# Side-chain changes in a minibinder against a DUF4279 domain-containing protein

Target, an Oceanobacillus DUF4279 domain-containing protein (possibly one domain of it): MERTIFVTFMFYTMFGEDESRTYKHFNPNEITKKLKTIPIHIQNYEPNYTGNVRSRIPSNAEIASWIYRVGSSEVIHDEDLYPQVYVEELLKVLDKQLFNESNKEAIKDILSEYDAYCSLEIYTFGFGNLIESITAPSSILLTLGELGADLEVNTHSEPLSYYLETAYKYKRLFQS

Starting binder, 78 residues: MSRFHQRALEAVVKANRDKSPEEVAQALREFIVRHVDHFAEALGRPIRVRVPPHDVLILPDGRVFVNGKEIPYRPRRR

Computed backbone of the complex, before any changes:
């Protein structure tokens, strides 16, 4: 069975989530500059619009995000790999690359400026029932607490290709 | 399904809270397609979104139920 592991740190915000919220501009390119870190994915509220976001208010719910990833969507071929050790190693890499002291202060400023949420997410695909534990270094847990970040563990028994194929079929069904 | 996915889908239902089940289902389908890159891993499992008065179930095969009743996909006529 194909196996994949990666971890992400994500900022996200949503227009339309709460009736009392005013529209907030979300600028993923400024996040990249402040953190000096290239994201795997960015999205603004209106992907095709020309950047005058504050003059146009969406009429429905929309999302914006900035996602950094450590690890790959590529299949893991090492049959002796202990998933918990690999996850721990990816988390240590993410901690070093993203959670230095200057970046932690910048993250707090980003969260306040955009009224945004953030989360650290662990993804495993194709391990079935083989994952018995996941270990996160205590320094990461302290940082998440400091930032008010969620920790999400997303174990998926099927391969990543199954979920991608399912999403493609879904898109095809409703874009006739 | 992560908290991100849950919040996003709840926002769609909240924005359509006073509309019919058919309109809620359509809004959810359009939103998911528009943002399919964010939802790939979530679509492989049943998704439940509760924002009163709506209780929505979305299945991996594309079926959508609102308050226990299946809302068939109906393409718009042009």
């Amino acid at each position: 069975m194909e196996r994949t592991i990666f971890v992400t740190f994500m900022f996200y915000t949503m227009f339309g989530e709460d009736e009392s919220r005013t529209y907030k501009h979300f600028n993923p390119n400024e996040i990249t500059k402040k953190l000096k870190t290239i994201p795997i994915h960015i999205q603004n509220y209106e992907p095709n619009y020309t950047g005058n976001v504050r003059s146009r208010i969406p009429s429905n719910a929309e999302i914006a995000s900035w996602i950094y990833r450590v690890g790959s969507s590529e299949v893991i071929h090492d049959e002796d790999l202990y998933p918990q050790v690999y996850v721990e190693e990816l988390l240590k890499v993410l901690d070093k690359q993203l959670f230095n002291e200057s970046n932690k202060e910048a993250i707090k400023d980003i969260l306040s400026e955009y009224d945004a949420y953030c989360s650290l997410e662990i993804y495993t695909f194709g391990f079935g029932n083989l994952i018995e534990s996941i270990t996160a270094p205590s320094s990461i847990l302290l940082t998440l607490g400091e930032l008010g970040a969620d920790l999400e563990v997303n174990t998926h028994s099927e391969p990543l290709s199954y979920y991608l194929e399912t999403a493609y079929k879904y898109k095809r069904l409703f874009q006739s | 399904m992560s908290r991100f996915h849950q919040r996003a889908l709840e926002a769609v239902v909240k924005a359509n809270r006073d509309k019919s089940p058919e309109e809620v289902a359509q809004a959810l389908r359009e939103f998911i397609v528009r943002h399919v890159d964010h939802f790939a891993e979530a679509l492989g499992r049943p998704i439940r979104v509760r924002v009163p008065p709506h209780d929505v179930l979305i299945l991996p095969d594309g079926r959508v139920f609102v308050n226990g009743k299946e809302i068939p996909y109906r393409p718009r006529r042009r």

The binder meets the target mainly through two helices. Helix 1 lies against target strand residues Met10, Tyr12, Met14 and Asp150. Helix 2 reaches from the target's Glu62 and Ile63 past Tyr123 and Phe125 to a helical stretch bearing Ala167, Tyr170 and Phe174.

Every structure and binding outcome here is computed, and none is measured. Each round alters the template, meaning the best design so far.

## The two helices

Round 1 makes V36L in helix 2, where the binder's Val36 rests against target Ala167 and Lys171. The sequence containing V36L is predicted to bind about as tightly as the template, which stays as it is. Leucine keeps both partners, so there seems to be room for an extra carbon but little reward for it.

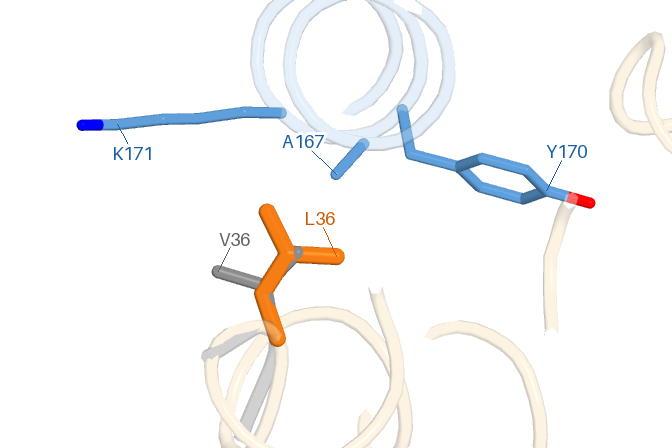
V36L beside target Ala167, Tyr170 and Lys171, with the old side chain gray, the new one orange and target residues blue. Here and below, any dashes link polar atoms that lie close in one sampled model; the discussion ignores those that don't recur across predictions.

Round 2 makes M1V at the binder's N-terminus, where Met1 grazes target Asn154. Against the template, M1V is predicted to leave binding essentially unchanged, and it is not kept. Valine finds no lasting partner, as suits a peripheral position.

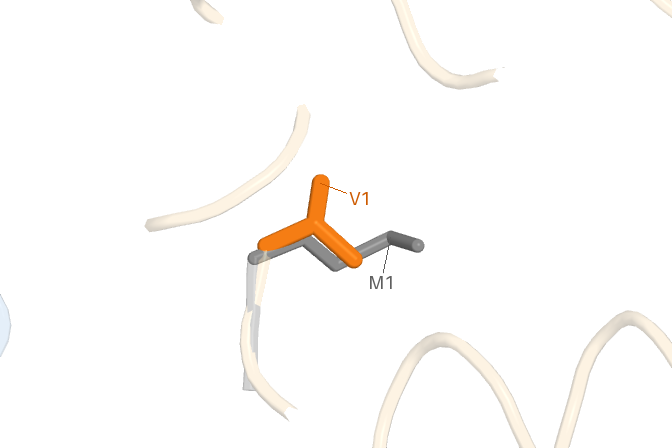
M1V, with no target residue near enough to draw.

Round 3 makes A8R/D61E. Binder Ala8 in helix 1 sits against target Met14, while loop residue Asp61 brushes target Leu173. Carrying A8R/D61E, the modelled complex appears less stable than the template, and the pair is dropped. The binder cannot be placed reliably, so there are no new contacts to read. A long, charged arginine may suit the greasy spot poorly, but neither change is tested alone.

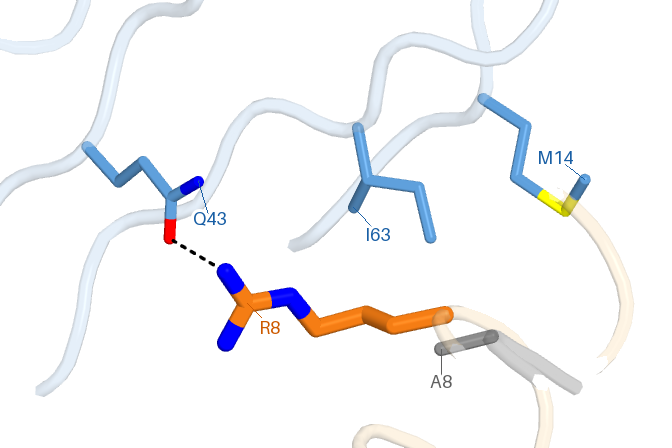
A8R with target Met14, Gln43 and Ile63.

Round 4 makes R3I in helix 1, where Arg3 forms a salt bridge with target Asp150. R3I is predicted to be binding-neutral and is set aside. Isoleucine leans on target Glu152 and hydrogen-bonds to it through the backbone, which may offset the missing charge pair.

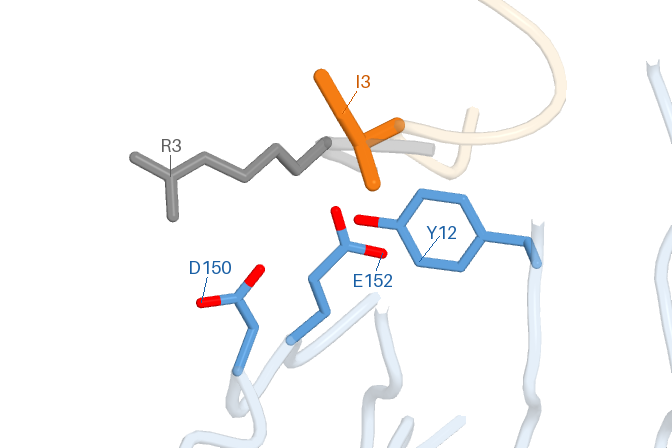
R3I near target Tyr12, Asp150 and Glu152.

Round 5 makes R7Y, one turn along. Binder Arg7 hydrogen-bonds to target Tyr12, lies against Tyr12, Met14 and Tyr117, and pairs with Asp150. Basically, R7Y pushes predicted binding downward, so arginine stays. Tyrosine retains only the Met14 contact. A rigid, neutral ring probably cannot replace a side chain that offers both a flexible stem for packing and a charged tip.

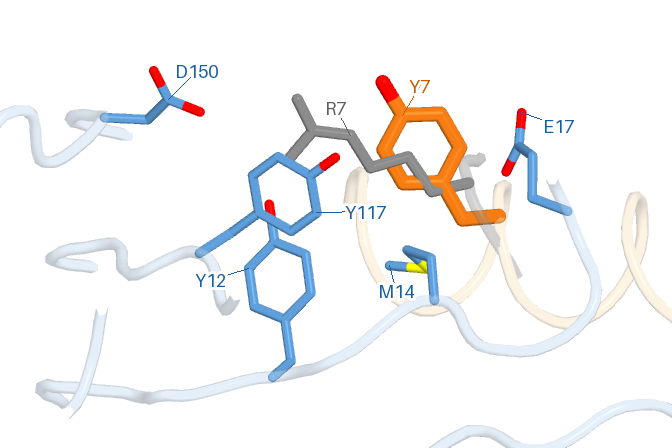
R7Y among target Tyr12, Met14, Glu17, Tyr117 and Asp150.

## The loop after helix 2 and the nonpolar contacts

Round 6 makes R45N in the loop after helix 2. Binder Arg45 hydrogen-bonds to the backbone of target Thr155 and lies along His156. The sequence containing R45N is predicted to bind more tightly and becomes the template. Asparagine only skims target His156 and Tyr163, but the backbone of binder Gly44 gains a hydrogen bond to target Tyr162. The shorter side chain may let the loop settle into a better position.

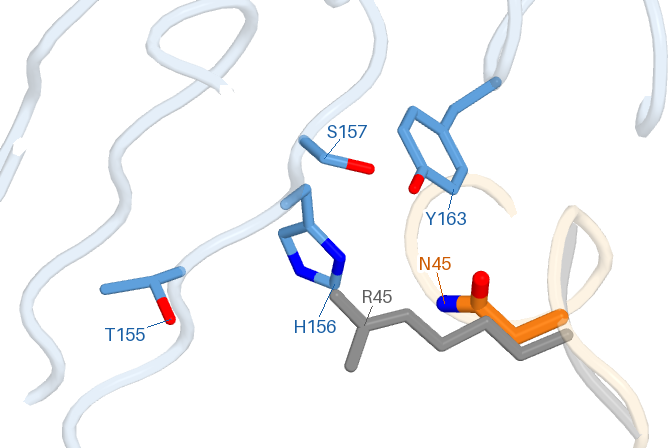
R45N with target Thr155, His156, Ser157 and Tyr163.

Round 7 makes F4M/V36L, one change in each helix. Binder Phe4 contacts target Met10, Tyr12 and Ile63, and binder Val36 still meets target Ala167 and Lys171. Against the template, F4M/V36L is predicted to give a better binder, and both changes carry forward. Met4 keeps target Met10 and Tyr12 but gives up Ile63, while Leu36 keeps valine's partners.

The contacts do not explain the gain. The neutral result for V36L in round 1 hints that flexible methionine matters, but the template has since changed and F4M is never tested alone.

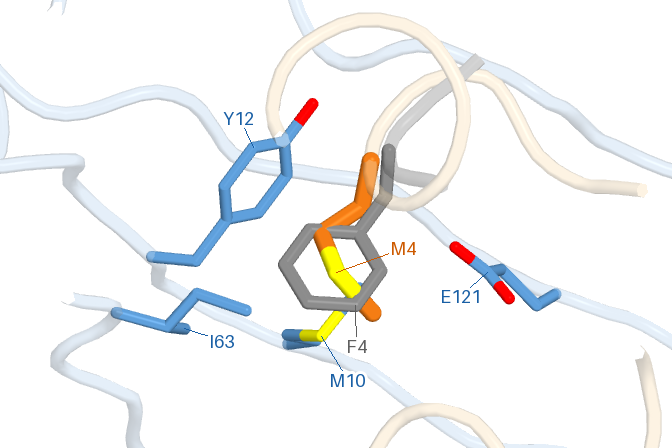
F4M against target Met10, Tyr12, Ile63 and Glu121.

Round 8 makes E41F late in helix 2. Binder Glu41 hydrogen-bonds to target Tyr123 and touches both that ring and Phe125. Carrying E41F, the modelled complex appears more stable than the template and replaces it. Phenylalanine forfeits the hydrogen bond, keeps both ring contacts and adds target Phe6, Leu160 and Leu164. This nonpolar cluster likely prefers an aromatic ring to a carboxylate, which is costly to strip of water.

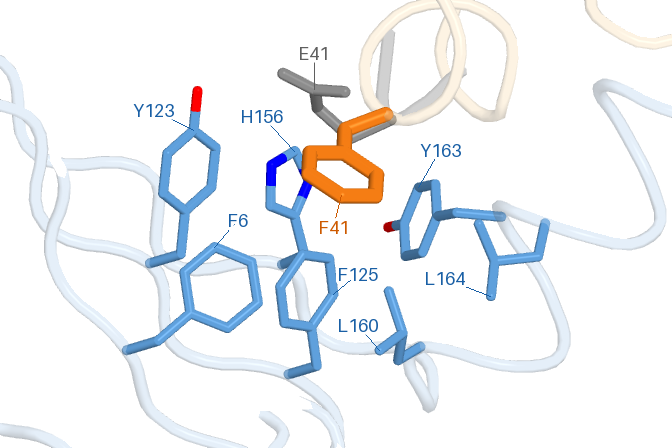
E41F among target Phe6, Tyr123, Phe125, Leu160 and Leu164.

Round 9 makes L43M at the end of helix 2, where Leu43 nestles against target Ala167 and Tyr170. L43M is a predicted loss for binding and is discarded. Methionine holds Tyr170 but lets go of Ala167, suggesting that branched leucine fills this spot better than a slender, mobile chain.

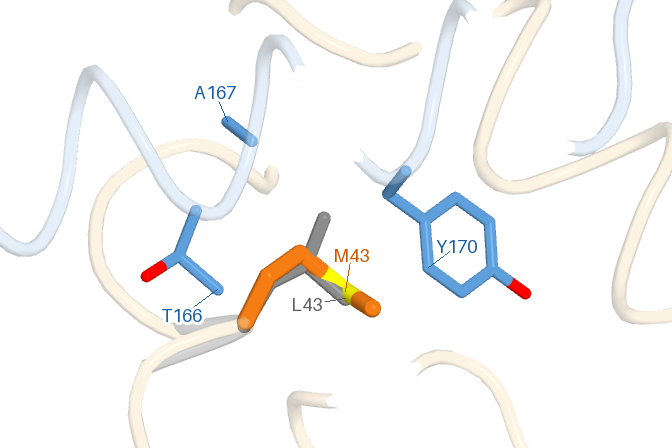
L43M beside target Thr166, Ala167 and Tyr170.

Round 10 makes L43W, replacing the same leucine against target Ala167 and Tyr170. Basically, L43W pushes predicted binding sharply downward, and leucine stays. No dependable arrangement of the complex emerges. The indole may simply be too large, and together with methionine it suggests that shape matters here as well as hydrophobicity.

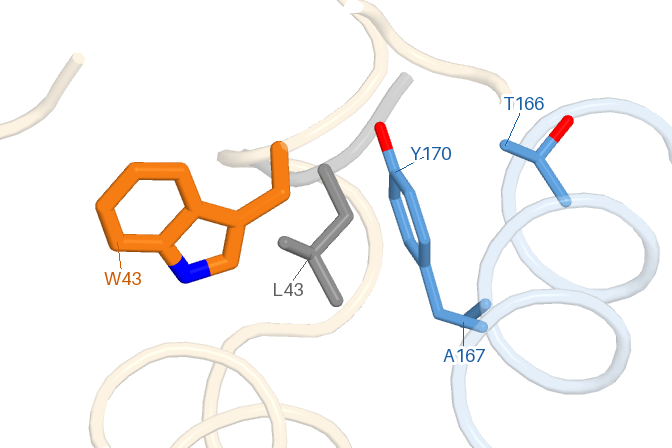
L43W beside target Thr166, Ala167 and Tyr170.

## Around target Ala61 to Ile63

Round 11 makes V12Q in helix 1, where Val12 has only glancing contact with target Ala61. The sequence containing V12Q is expected to bind with much the same tightness, so the template stands. Glutamine hydrogen-bonds to the Ala61 backbone, while binder Phe41 loses target Leu164. The new bond may do little more than replace one with water.

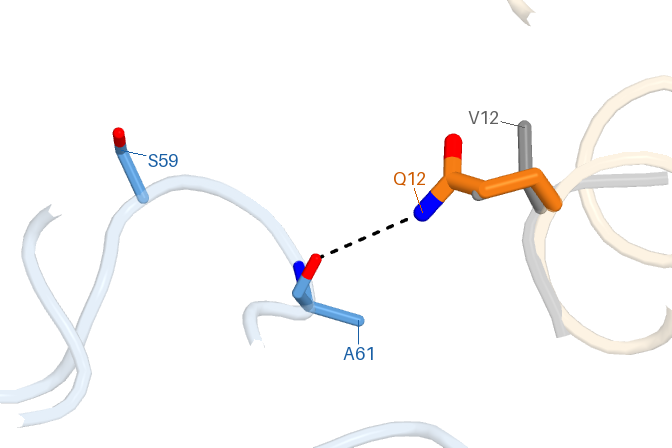
V12Q near target Ser59 and Ala61.

Round 12 makes A8L in helix 1. In the current template, binder Ala8 touches target Ile63. Against that template, A8L is predicted to give an equally good binder and is not adopted. Leucine spans target Met14 and Ile63, while binder His35 stops leaning on target Glu62. Nonpolar bulk seems to fit here, though shifts nearby may cancel any benefit.

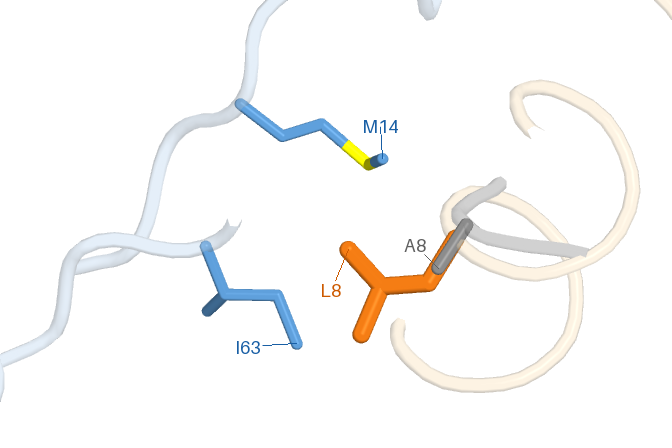
A8L with target Met14 and Ile63.

Round 13 makes H35N in helix 2. Binder His35 hydrogen-bonds to target Gln43 and Glu62 and rests against Glu62 and Ile63. Carrying H35N, the modelled complex appears as stable as the template, which keeps its histidine. Asparagine preserves the Gln43 bond and the Ile63 contact, so this position's link to Glu62 looks dispensable.

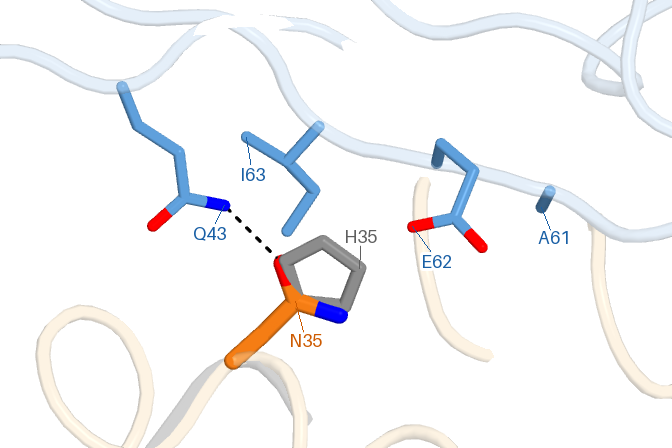
H35N among target Gln43, Ala61, Glu62 and Ile63.

## The rim of the site and target Tyr170

Round 14 makes N45R/R48P. Binder Asn45 lightly meets target His156 and Tyr163, and Arg48, in the binder's first strand, has no persistent target partner. N45R/R48P is a large predicted loss for binding and is dropped. Arg45 regains its bond to the target Thr155 backbone, and Pro48 stays off the target. Binder Gly44 loses its bond to target Tyr162, and binder Phe41 loses target Leu164.

Undoing round 6 plausibly accounts for some of the cost. Proline lacks a backbone NH and may also disturb the strand, but the two effects are not separated.

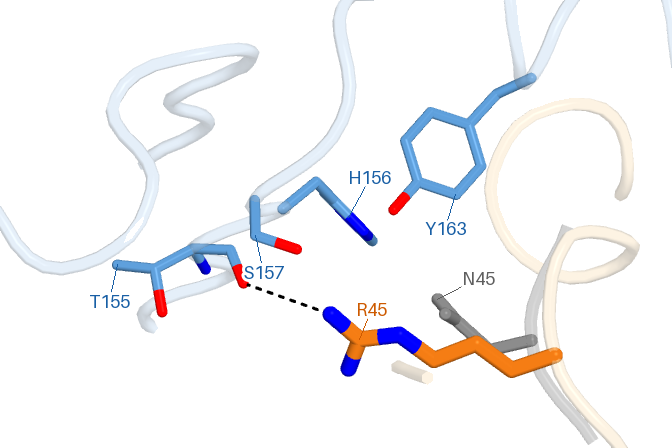
N45R with target Thr155, His156, Ser157 and Tyr163.

Round 15 makes A15V in helix 1, where Ala15 sits against target Asn60. Basically, A15V moves predicted binding neither way, and alanine remains. Valine meets target Gly16 instead, apparently trading one loop contact for another of similar worth.

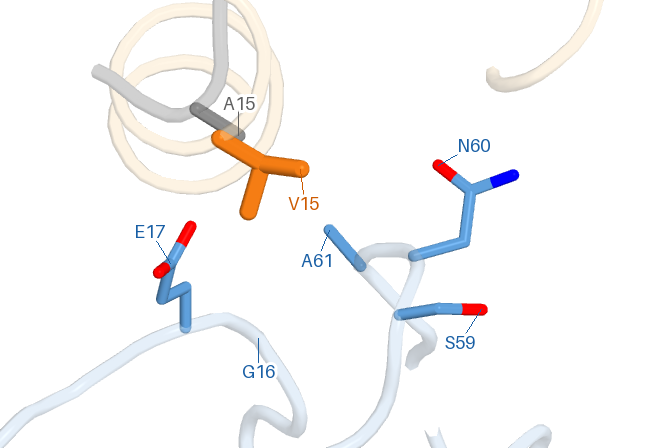
A15V near target Gly16, Glu17 and Asn60.

Round 16 makes I32H in helix 2, where Ile32 lies against target Tyr170. The sequence containing I32H is predicted to bind about as tightly as the template and is not carried forward. Histidine keeps the contact, and binder Asn45 gains a hydrogen bond to target Tyr163. An imidazole ring seems to serve here about as well as an aliphatic chain.

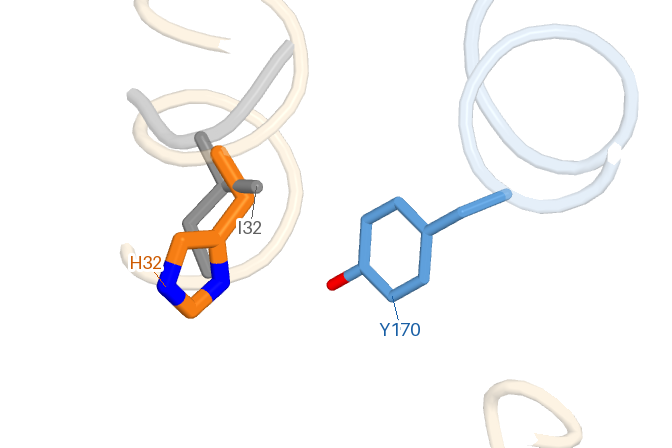
I32H against target Tyr170.

Round 17 makes G62W in the binder's third strand, where Gly62 just reaches target Tyr170 and Phe174. Against the template, G62W is predicted to give a far poorer binder and is rejected. Tryptophan contacts target Tyr170, Leu173 and Phe174, yet the bond from binder Gly44 to target Tyr162 disappears. The ring may wedge the binder out of position, or the fold may need glycine's backbone freedom.

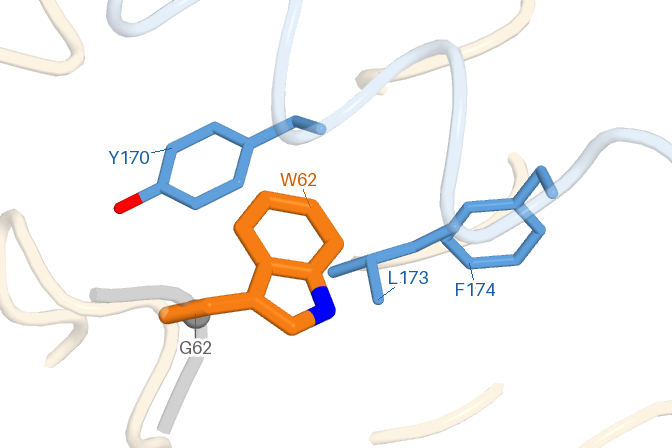
G62W with target Tyr170, Leu173 and Phe174.

## The whole interface

The best design is the template from round 8, carrying F4M/V36L/E41F/R45N. It is predicted to bind far better than the starting binder, and its interface is modelled with confidence.

Final binder: MSRMHQRALEAVVKANRDKSPEEVAQALREFIVRHLDHFAFALGNPIRVRVPPHDVLILPDGRVFVNGKEIPYRPRRR

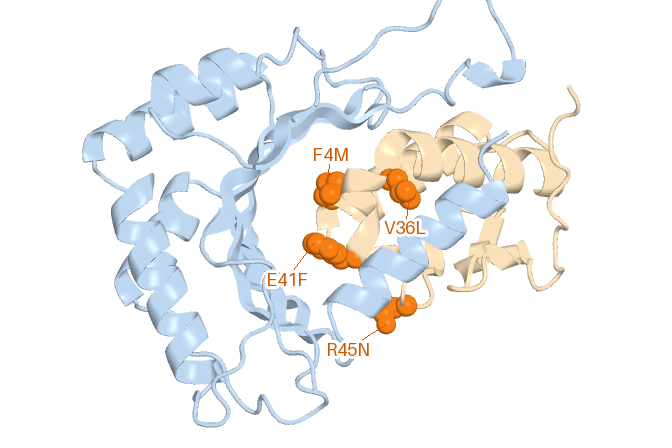
The final complex, with the target pale blue, the binder pale orange and side chains that differ from the start as orange spheres.

The predictions favor an aromatic ring at binder position 41, facing target Phe6, Tyr123, Phe125, Leu160 and Leu164, and leucine at 43 against target Ala167 and Tyr170. They favor asparagine over arginine at 45, along with a backbone hydrogen bond from binder Gly44 to target Tyr162. In helix 1 they favor Arg7, which in the final design bonds to target Tyr12 and pairs with target Glu17. The binder's nonpolar Met4 and Leu36 are supported as a pair.

Binder positions 1, 3, 8, 12, 15, 32 and 35 each accept the single change tried there, without predicted gain. The changes to avoid are tyrosine at 7, methionine or tryptophan at 43, tryptophan at 62, and the pairs A8R/D61E and N45R/R48P. Added bulk is favored where it matches the nonpolar cluster around target Tyr123, and disfavored where it appears to unsettle the fit against the target's helical stretch from Tyr162 to Phe174.